# Reading an Interface, One Substitution at a Time: A Binder for a DUF4283 Domain

## The starting design and how it sits

The target is a DUF4283 domain-containing protein from Planctomycetia; DUF marks a domain of unknown function. The binder is a 93-residue minibinder. Every structure and binding effect below is a computed estimate, and only experiments could confirm it.

Target sequence: MYQCSSITVQDVQPSVQQSVHDHGAKEAERHKWIESEKAGRDLGEAALRCWVREHWNGFLRAKWLEHLQGRAYWIELDHNDFCLLQIAFKESNLIDPIVERLKAGKENLDILNWAIVNDLPMEEVLEILIALDINSRRIECQFVSRLAHSF

Starting design: GRRAAERLLEELIKDGKRSFESILRVLDRFAGLDPSFSRFRRRRRRSRSGSSGSFSSRELRLPRLIAEDFPPEFRDEIIEYLKEELRRLHRRQ

Predicted complex (target, then binder):
């Protein structure tokens, strides 16, 4: 795991660079293999489209969060976002619980209400969610976006 | 107006995954926050000691953050409703 303490984004030299598209394609193929084995036949491209429709957005969100945390560098994502959370909020114990909930599919309002229930510092939660900006950044994967424009 | 925006939110929520109550709970919590706990207070801002500047920044950012959970075509109307509701709640604190 790469540590980002005491450095700026521009100073970071990630040891491993990875492709979201490549990993997504491998994940979709694994899904197809698993589902085909259950069905007793090759499900083909339909299983790949099913994976994209059901899982791509969550997959992309998880990779984006890894990038922001500095845990993995994803080449399709904005270089300036790498390690953003570690640089901006290194003293905060709220990052991990917030990221965990976002990976589980929670949205901004869910996180804010969770913070209210747990009497957490609301201004800090707000600052973290604004910095995360989960609904304004996206990468459209050319492999999957052409085949699965479904909401 | 205010009633139109409320009806819009209720219809979007009825079709979605949110409750109107959960939105109001968040607004009420932020309307009651003491400006002295804002992270903006930790910055050296000699000419901006007034609390209205800090609250004004929160008034802009929170409604936009919430509205982004909703379809883009309704975002501006939702933002304006949430801003006005947040201001109303703050004045009642």
């Amino acid at each position: 795991m790469y540590q980002c303490s005491s450095i700026t984004v521009q100073d970071v030299q990630p040891s491993v660079q990875q492709s979201v598209h490549d990993h997504g394609a491998k994940e979709a193929e694994r899904h197809k293999w698993i589902e085909s084995e259950k069905a007793g036949r090759d499900l083909g491209e339909a299983a790949l489209r099913c994976w994209v429709r059901e899982h791509w957005n969550g997959f992309l969100r998880a990779k984006w969060l890894e990038h922001l945390q500095g845990r993995a560098y994803w080449i399709e994502l904005d270089h300036n976002d790498f390690c953003l959370l570690q640089i901006a909020f290194k003293e905060s114990n709220l990052i991990d619980p917030i990221v965990e909930r976002l990976k589980a599919g929670k949205e901004n309002l869910d996180i804010l209400n969770w913070a209210i229930v747990n009497d957490l510092p609301m201004e800090e939660v707000l600052e973290i969610l604004i910095a995360l900006d989960i609904n304004s950044r996206r990468i459209e994967c050319q492999f999957v976006s052409r085949l699965a424009h479904s909401f | 107006g205010r009633r139109a925006a409320e009806r819009l939110l209720e219809e979007l929520i009825k079709d979605g995954k949110r409750s109107f109550e959960s939105i109001l709970r968040v607004l009420d919590r932020f309307a009651g926050l003491d400006p002295s706990f804002s992270r903006f207070r930790r910055r050296r801002r000699r000419s901006r000691s007034g609390s209205s500047g800090s609250f004004s920044s929160r008034e802009l950012r929170l409604p936009r953050l919430i509205a982004e959970d909703f379809p883009p075509e309704f975002r501006d109307e939702i933002i304006e409703y949430l801003k006005e509701e947040l201001r109303r709640l703050h004045r009642r604190q």

The binder lays two helices against the target. On helix 2, V26 and F30 cover target L112, I116, M122 and L126, while I23 sits on target L109. Among them, R25 hydrogen-bonds to target N113 and R29 pairs with target D119. On helix 3, L65 rests on target N108 and L129, R61 covers target I130, and D69 hydrogen-bonds to target N108 and N135. Two acids on helix 3 lie near target acids: E68 by D133, and D69 by E107. In the loop before helix 2, R18 forms a salt bridge with target D110.

This design is the first baseline. Each new design is compared with the baseline of the moment and replaces it only if it ranks better.

## Loop residue 18 and helix 3

The first design carries R18→T, L33→I and R61→G. It is predicted to weaken binding greatly, and the baseline stays. R18 had paired with target D110, L33 had leaned on target E123, and R61 had covered target I130. The model cannot place the new version with confidence, so its contacts cannot be read. One plausible contributor is glycine at 61, which has no side chain to lay over I130.

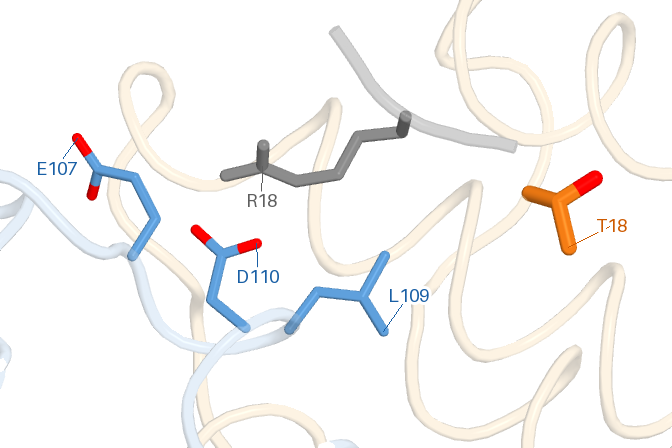
Close-up of R18→T on the binder, laid onto the earlier pose, near target E107, L109 and D110 (old side chain gray, new one orange, target residues blue). In every panel, a dashed line is a polar contact in that particular model; the text counts only contacts that most of the models share.

The next design combines R18→K, R61→G and L65→A. It ranks far worse, so nothing is carried forward. Lysine keeps the positive charge at 18, but helix 3 loses bulk at two places: R61 had covered target I130, and L65 had rested on target N108 and L129. Alanine is probably too small to replace leucine's greasy contact, though the three substitutions cannot be separated.

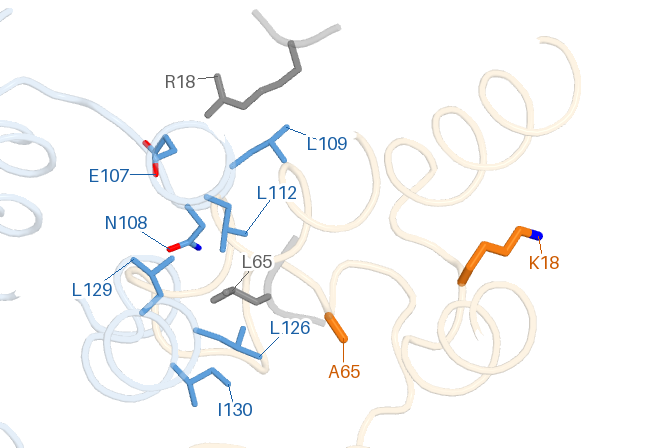
Close-up of L65→A and R18→K, laid onto the earlier pose, with target residues including E107, N108, L109, L129 and I130.

## Helix 2 and its partners

Now consider F20→L, I23→V and L89→A. This design comes out ahead in the prediction and becomes the new baseline, with all three substitutions carried forward. V23 still packs against target L109, as I23 did. Residues 20 (helix 2) and 89 (helix 4) have no steady contact with the target before or after. The contacts therefore do not explain the gain, and no single substitution can claim it.

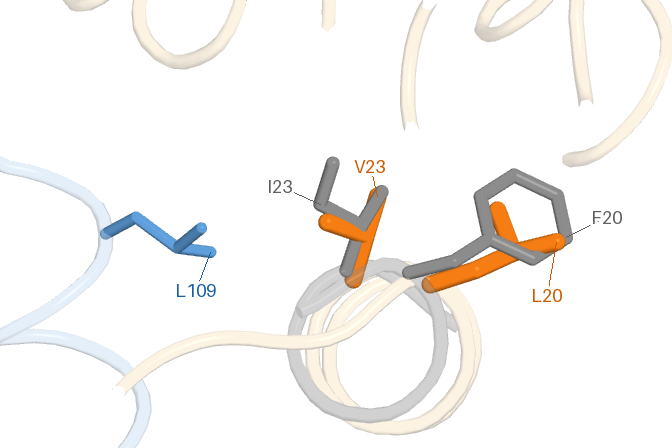
Close-up of I23→V and F20→L on the binder, with target L109.

On that baseline, the next design makes V23→T, F30→W, R39→Y and L65→W. By the model it is much less likely to bind, and the baseline holds. Three of the four positions had touched greasy target residues: V23 on L109, F30 on L112, M122 and L126, and L65 on L129. R39, in a loop, had no steady contact. No trustworthy placement emerges for the new version. Tryptophan is much bulkier than leucine, so it may not fit at 65.

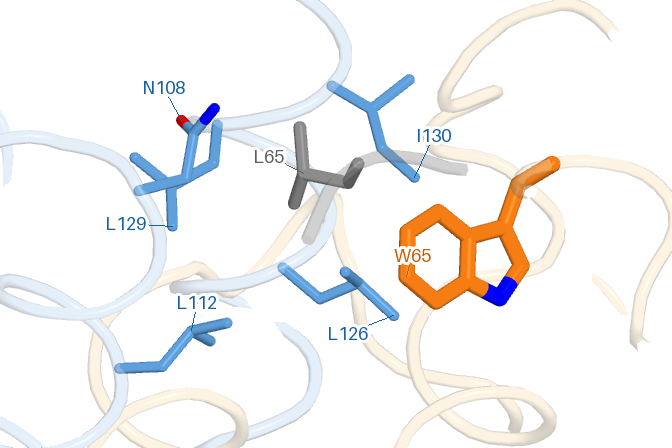
Close-up of L65→W, laid onto the earlier pose, with target N108, L112, L126, L129 and I130.

The following design has R25→K, F30→L, R39→Y and D69→R. Its predicted loss is large, and it is set aside. In the baseline, R25 hydrogen-bonds to target N113 and packs on I116. D69 hydrogen-bonds to the side chains of target N108 and N135 and to the backbone of N108 and L109, despite the nearby negative charge of target E107. Arginine at 69 would swap that charge clash for an attraction, yet the design still fails in the prediction. Perhaps aspartate's hydrogen bonds matter more than the clash, although three other changes came along.

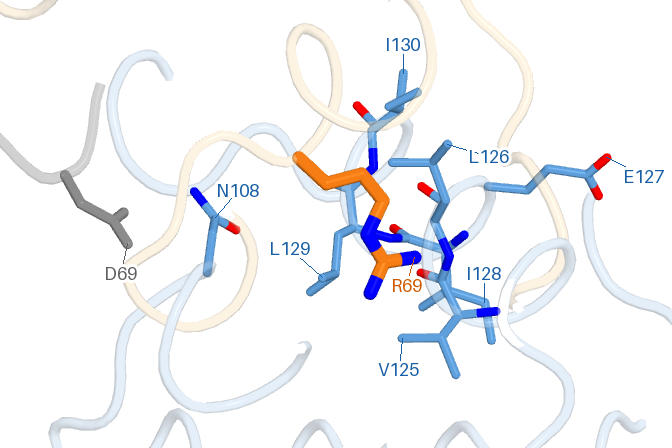
Close-up of D69→R, laid onto the earlier pose, with target residues including N108, L126, L129 and I130.

## The face of helix 3

F37→L, R41→K and L65→F come together in the next design. It ranks far worse than the baseline, which is kept. Residues 37 and 41 lie in a loop and have no steady target contact, while L65 sits on target N108 and L129. The new interface cannot be modelled with confidence. Phenylalanine is larger and flatter than leucine, so a poor fit at 65 is a reasonable guess.

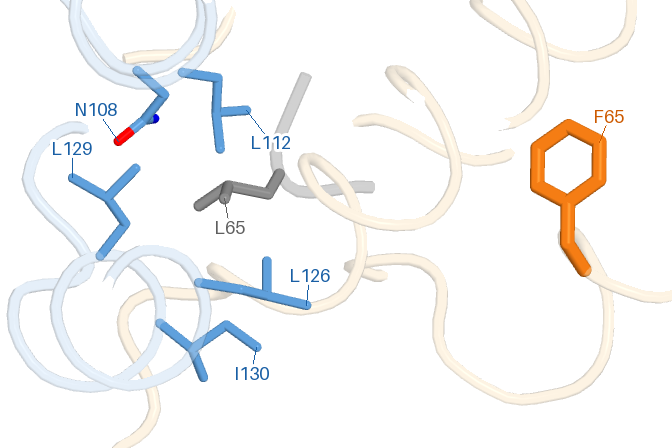
Close-up of L65→F, laid onto the earlier pose, with target N108, L112, L126, L129 and I130.

Another design changes R41→S, R61→Q, I66→E and E68→D. Binding is predicted to weaken severely, and the baseline is unchanged. R61 had covered target I130, I66 had lightly touched target L112, and E68 had packed on target N135 while its backbone hydrogen-bonded there. Aspartate at 68 keeps the negative charge near target D133. Glutamate at 66 puts a new charge beside a leucine, an unfavorable pairing that may contribute to the loss.

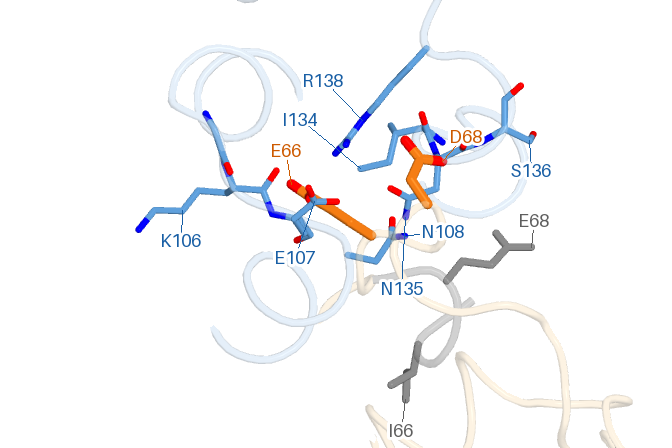
Close-up of E68→D and I66→E, laid onto the earlier pose, with target residues including E107, N108, N135 and S136.

## Where helices 2 and 3 meet the target

Next come R25→Q, R29→Y and R41→K. This design falls behind in the prediction, by a plain margin, and the baseline remains. Here the new contacts can be read. Y29 still packs on target I116 and M122 but loses the salt bridge with D119. Q25 keeps only a light touch on I116 and no longer bonds to N113. Residue 41 has no steady contact either way, and R18 gains a salt bridge with target D110. The shorter, uncharged glutamine may simply hold this spot less well than arginine.

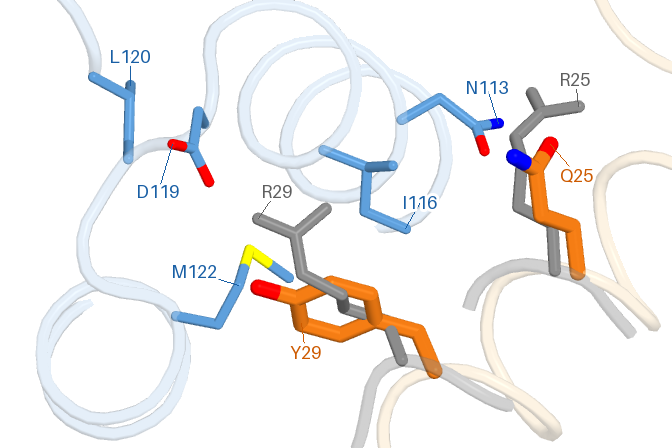
Close-up of R29→Y and R25→Q on the binder, with target N113, I116, D119, L120 and M122.

The next design carries S22→V, S38→A, L62→V and I66→T. It is far less likely to bind, by the model, and none of it is kept. The baseline contacts at these positions are light: S22 near target L109 and N113, L62 near L112 and L126, I66 near L112, and S38 with nothing steady. The fate of those contacts is unknown, as the new placement is not reliable. Valine is shorter than leucine, so helix 3 may cover the target less well at 62.

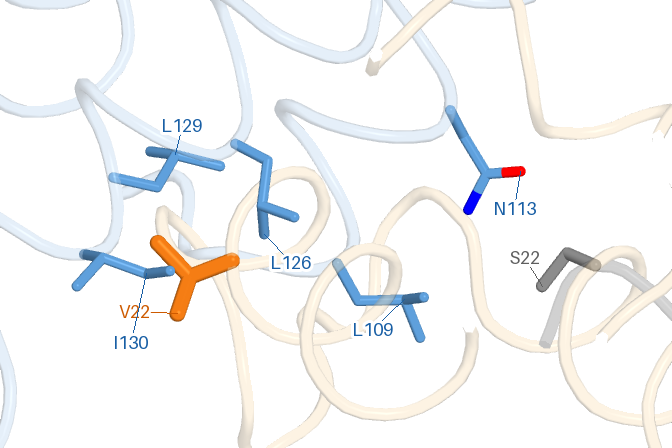
Close-up of S22→V, laid onto the earlier pose, with target L109, N113, L126, L129 and I130.

R61→Y, I66→R and D69→E make up the following design. The prediction puts it far behind, and the baseline stands. R61 had covered target I130, I66 had brushed target L112, and D69 had bonded to target N108 and N135. Glutamate keeps aspartate's charge but is longer, so the hydrogen-bonding site may be sensitive to length as well as charge. With three changes at once, this remains a suggestion.

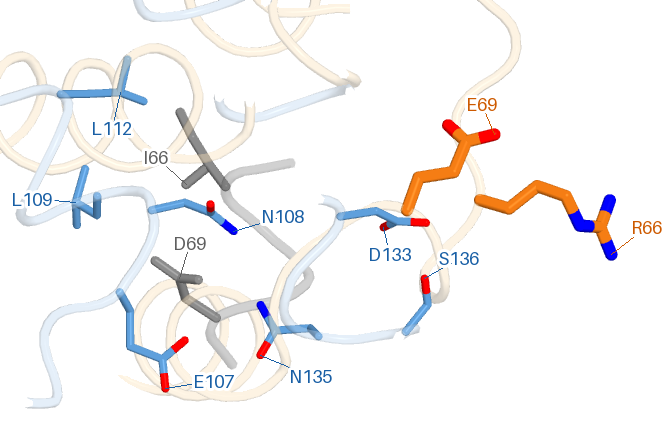
Close-up of D69→E and I66→R, laid onto the earlier pose, with target residues including E107, N108, L112 and N135.

Then S22→A, L33→I, E59→I and E68→S are made together. This design is predicted to strengthen binding, and all four substitutions join the baseline. A22 keeps its light touch on target L109 and N113. I33 still brushes M122 but leaves E123, and I59 gains a light contact with L126. S68 hydrogen-bonds to target N108 and N135 and keeps its backbone bond to N135, while R58 now packs on target E127 and I130. A likely help is the removal of E68's negative charge from beside target D133, but the four effects are not isolated.

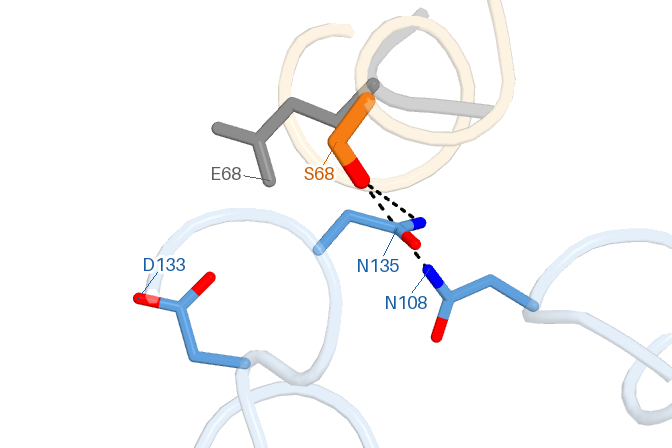
Close-up of E68→S on the binder, with target N108, D133 and N135.

## Outer helices and connecting loops

The next design has A5→N, G16→R and R88→D, in helix 1, a loop and helix 4. It ranks worse, and the baseline is retained. None of these residues has a steady contact with the target, before or after. The contacts therefore offer no explanation; an effect on the binder's own fold is possible but not shown.

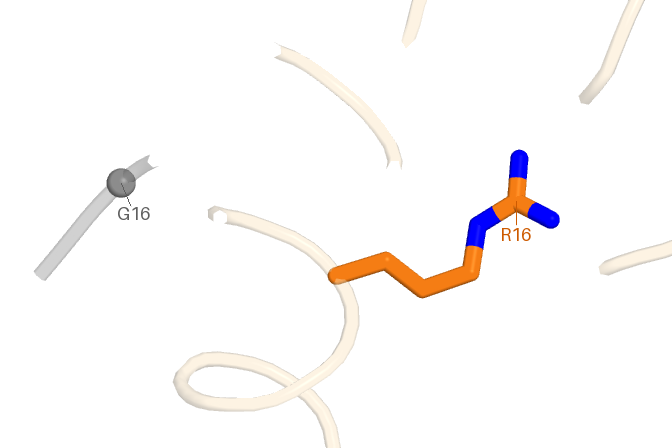
Close-up of G16→R, with the old binder laid onto the new pose and no target residue close enough to be drawn.

V26→A, S38→Y, R58→Q and I66→V follow. Together they bring a large predicted loss, and the baseline survives. V26 had packed on target L112 and I116, R58 on E127 and I130, while S38 and I66 had only light contacts with E123 and L112. The model finds no dependable arrangement for the new version. Alanine is smaller than valine and may leave the L112 and I116 surface poorly covered.

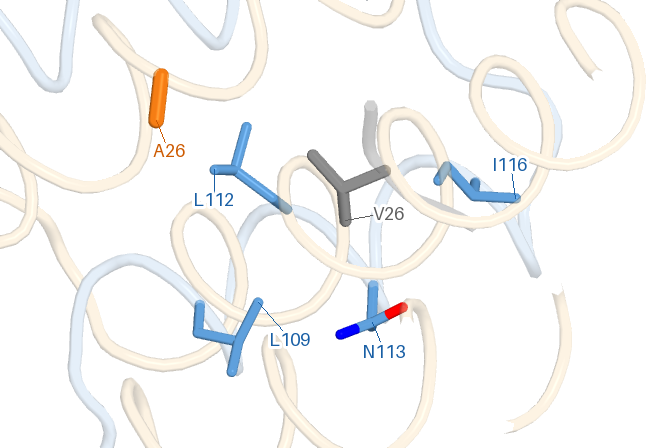
Close-up of V26→A, laid onto the earlier pose, with target L109, L112, N113 and I116.

Now take R18→T, R29→A, S38→R and F40→R. This design is predicted to bind about as well as the baseline, so the baseline is not replaced. T18 loses the salt bridges with target E107 and D110 and only grazes L109 and N113. A29 still packs on I116 but gives up M122 and the salt bridge with D119. Residues 38 and 40 lose light contacts with E123. These charge pairs may add little on balance, unless the two new arginines offset their loss.

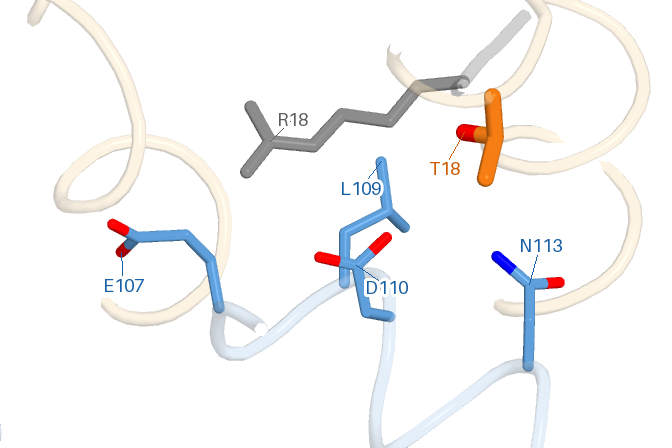
Close-up of R18→T on the binder, with target E107, L109, D110 and N113.

## The core contacts and the loops beside them

F30→Y, F40→L, L65→A and D69→A form the next design. It is predicted to bind far more weakly, and the baseline stays in place. Three main contacts change at once: F30 on target L112, M122 and L126; L65 on N108 and L129; and D69 with its bonds to N108 and N135. Alanine at 69 cannot make side-chain hydrogen bonds, which probably costs something, though its share is unknown.

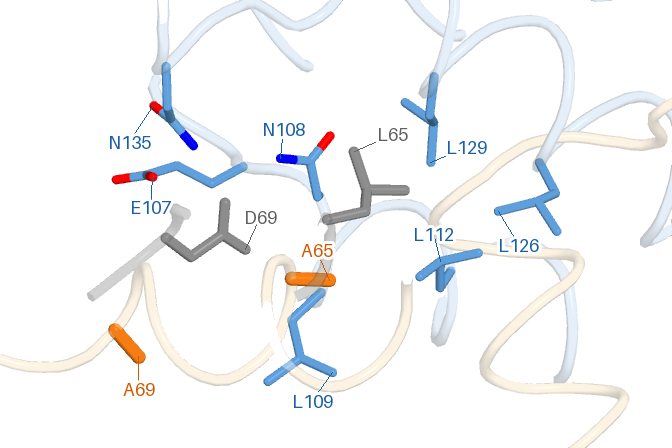
Close-up of D69→A and L65→A, laid onto the earlier pose, with target residues including E107, N108, L109, L129 and N135.

Another design joins G16→R, K17→G and D76→P. It ranks much worse, and no change is kept. Only K17 had any contact, a light one with target K106, so lost contacts explain little. Residue 76 lies in helix 4, and proline tends to disrupt helices, so damage to the binder's own shape is a fair suspicion.

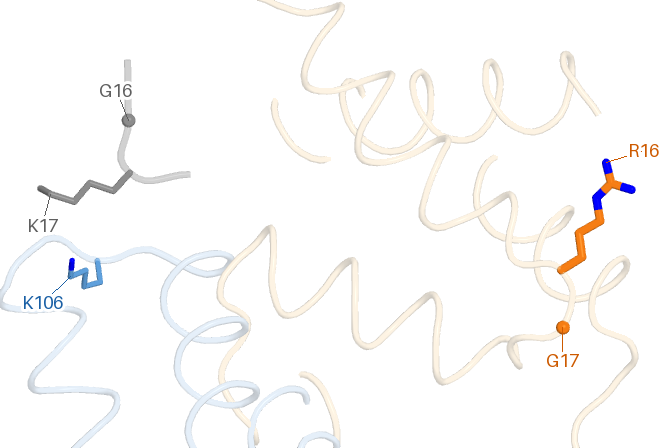
Close-up of G16→R and K17→G, laid onto the earlier pose, with target K106.

A further design makes A22→F, F30→L and I33→T. The model expects a large loss of binding, and the baseline is not replaced. F22 packs on target N113, but R25 loses both its hydrogen bond to N113 and its packing on I116. L30 keeps M122 and loses L112 and L126, while T33 has no steady contact. I66 does gain packing on L109. The bulk of phenylalanine at 22 may crowd out R25.

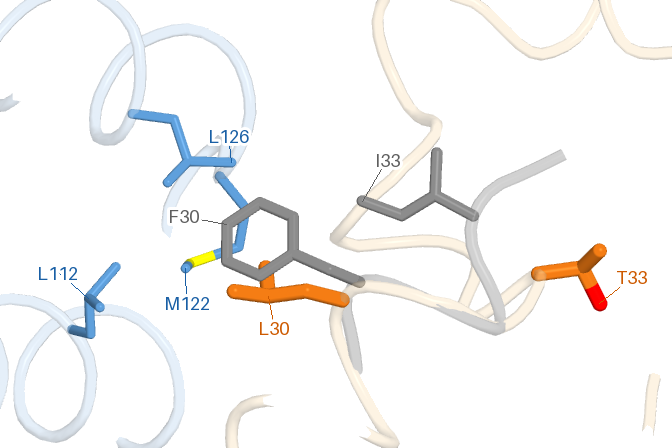
Close-up of F30→L and I33→T on the binder, with target L112, M122 and L126.

## What this target wants from a binder

The best design overall is the last baseline, which carries F20→L, S22→A, I23→V, L33→I, E59→I, E68→S and L89→A. It is predicted to bind far better than the starting design.

Final design: GRRAAERLLEELIKDGKRSLEAVLRVLDRFAGIDPSFSRFRRRRRRSRSGSSGSFSSRILRLPRLIASDFPPEFRDEIIEYLKEELRRAHRRQ

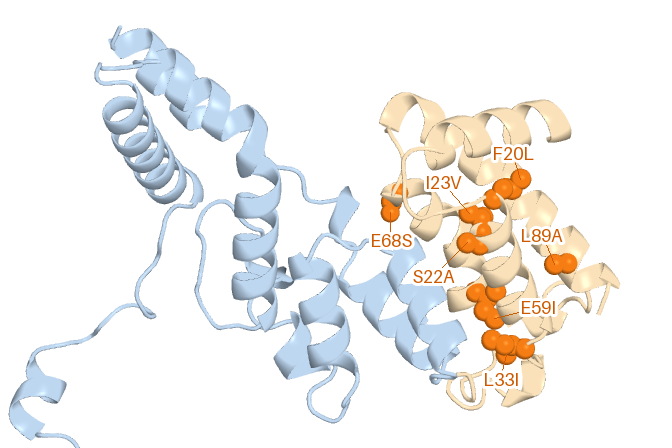
The whole final complex, with the target in pale blue, the binder in pale orange and the side chains that differ from the start as orange spheres.

The predictions favor a greasy strip on helix 2. Valine at 23 and 26 and phenylalanine at 30 cover target L109, L112, I116, M122 and L126. Tryptophan, tyrosine and leucine at 30 all appear in designs that rank far worse, always with other changes. Between these residues, arginine at 25 reaches target N113 and I116, and designs with lysine or glutamine there fall behind. Position 22 seems to suit a small residue, as valine and phenylalanine both appear in poor designs.

On helix 3, leucine at 65 is favored over alanine, phenylalanine or tryptophan, which suggests a site selective for size. Aspartate at 69 is favored over glutamate, alanine or arginine, probably for its hydrogen bonds to the target around N108 and N135. Arginine at 58 and 61 and isoleucine at 66 are also best kept, though no substitution there was tested alone. At 68, uncharged serine is the better predicted choice beside target D133.

The salt bridges of R18 and R29 look less essential, since one design loses both and ranks about the same. What the predictions advise against is extra bulk at 22, new charge at 66, shrinking the greasy contacts, and casual changes far from the target, such as arginine at 16 or proline at 76, which appear only in designs that rank worse.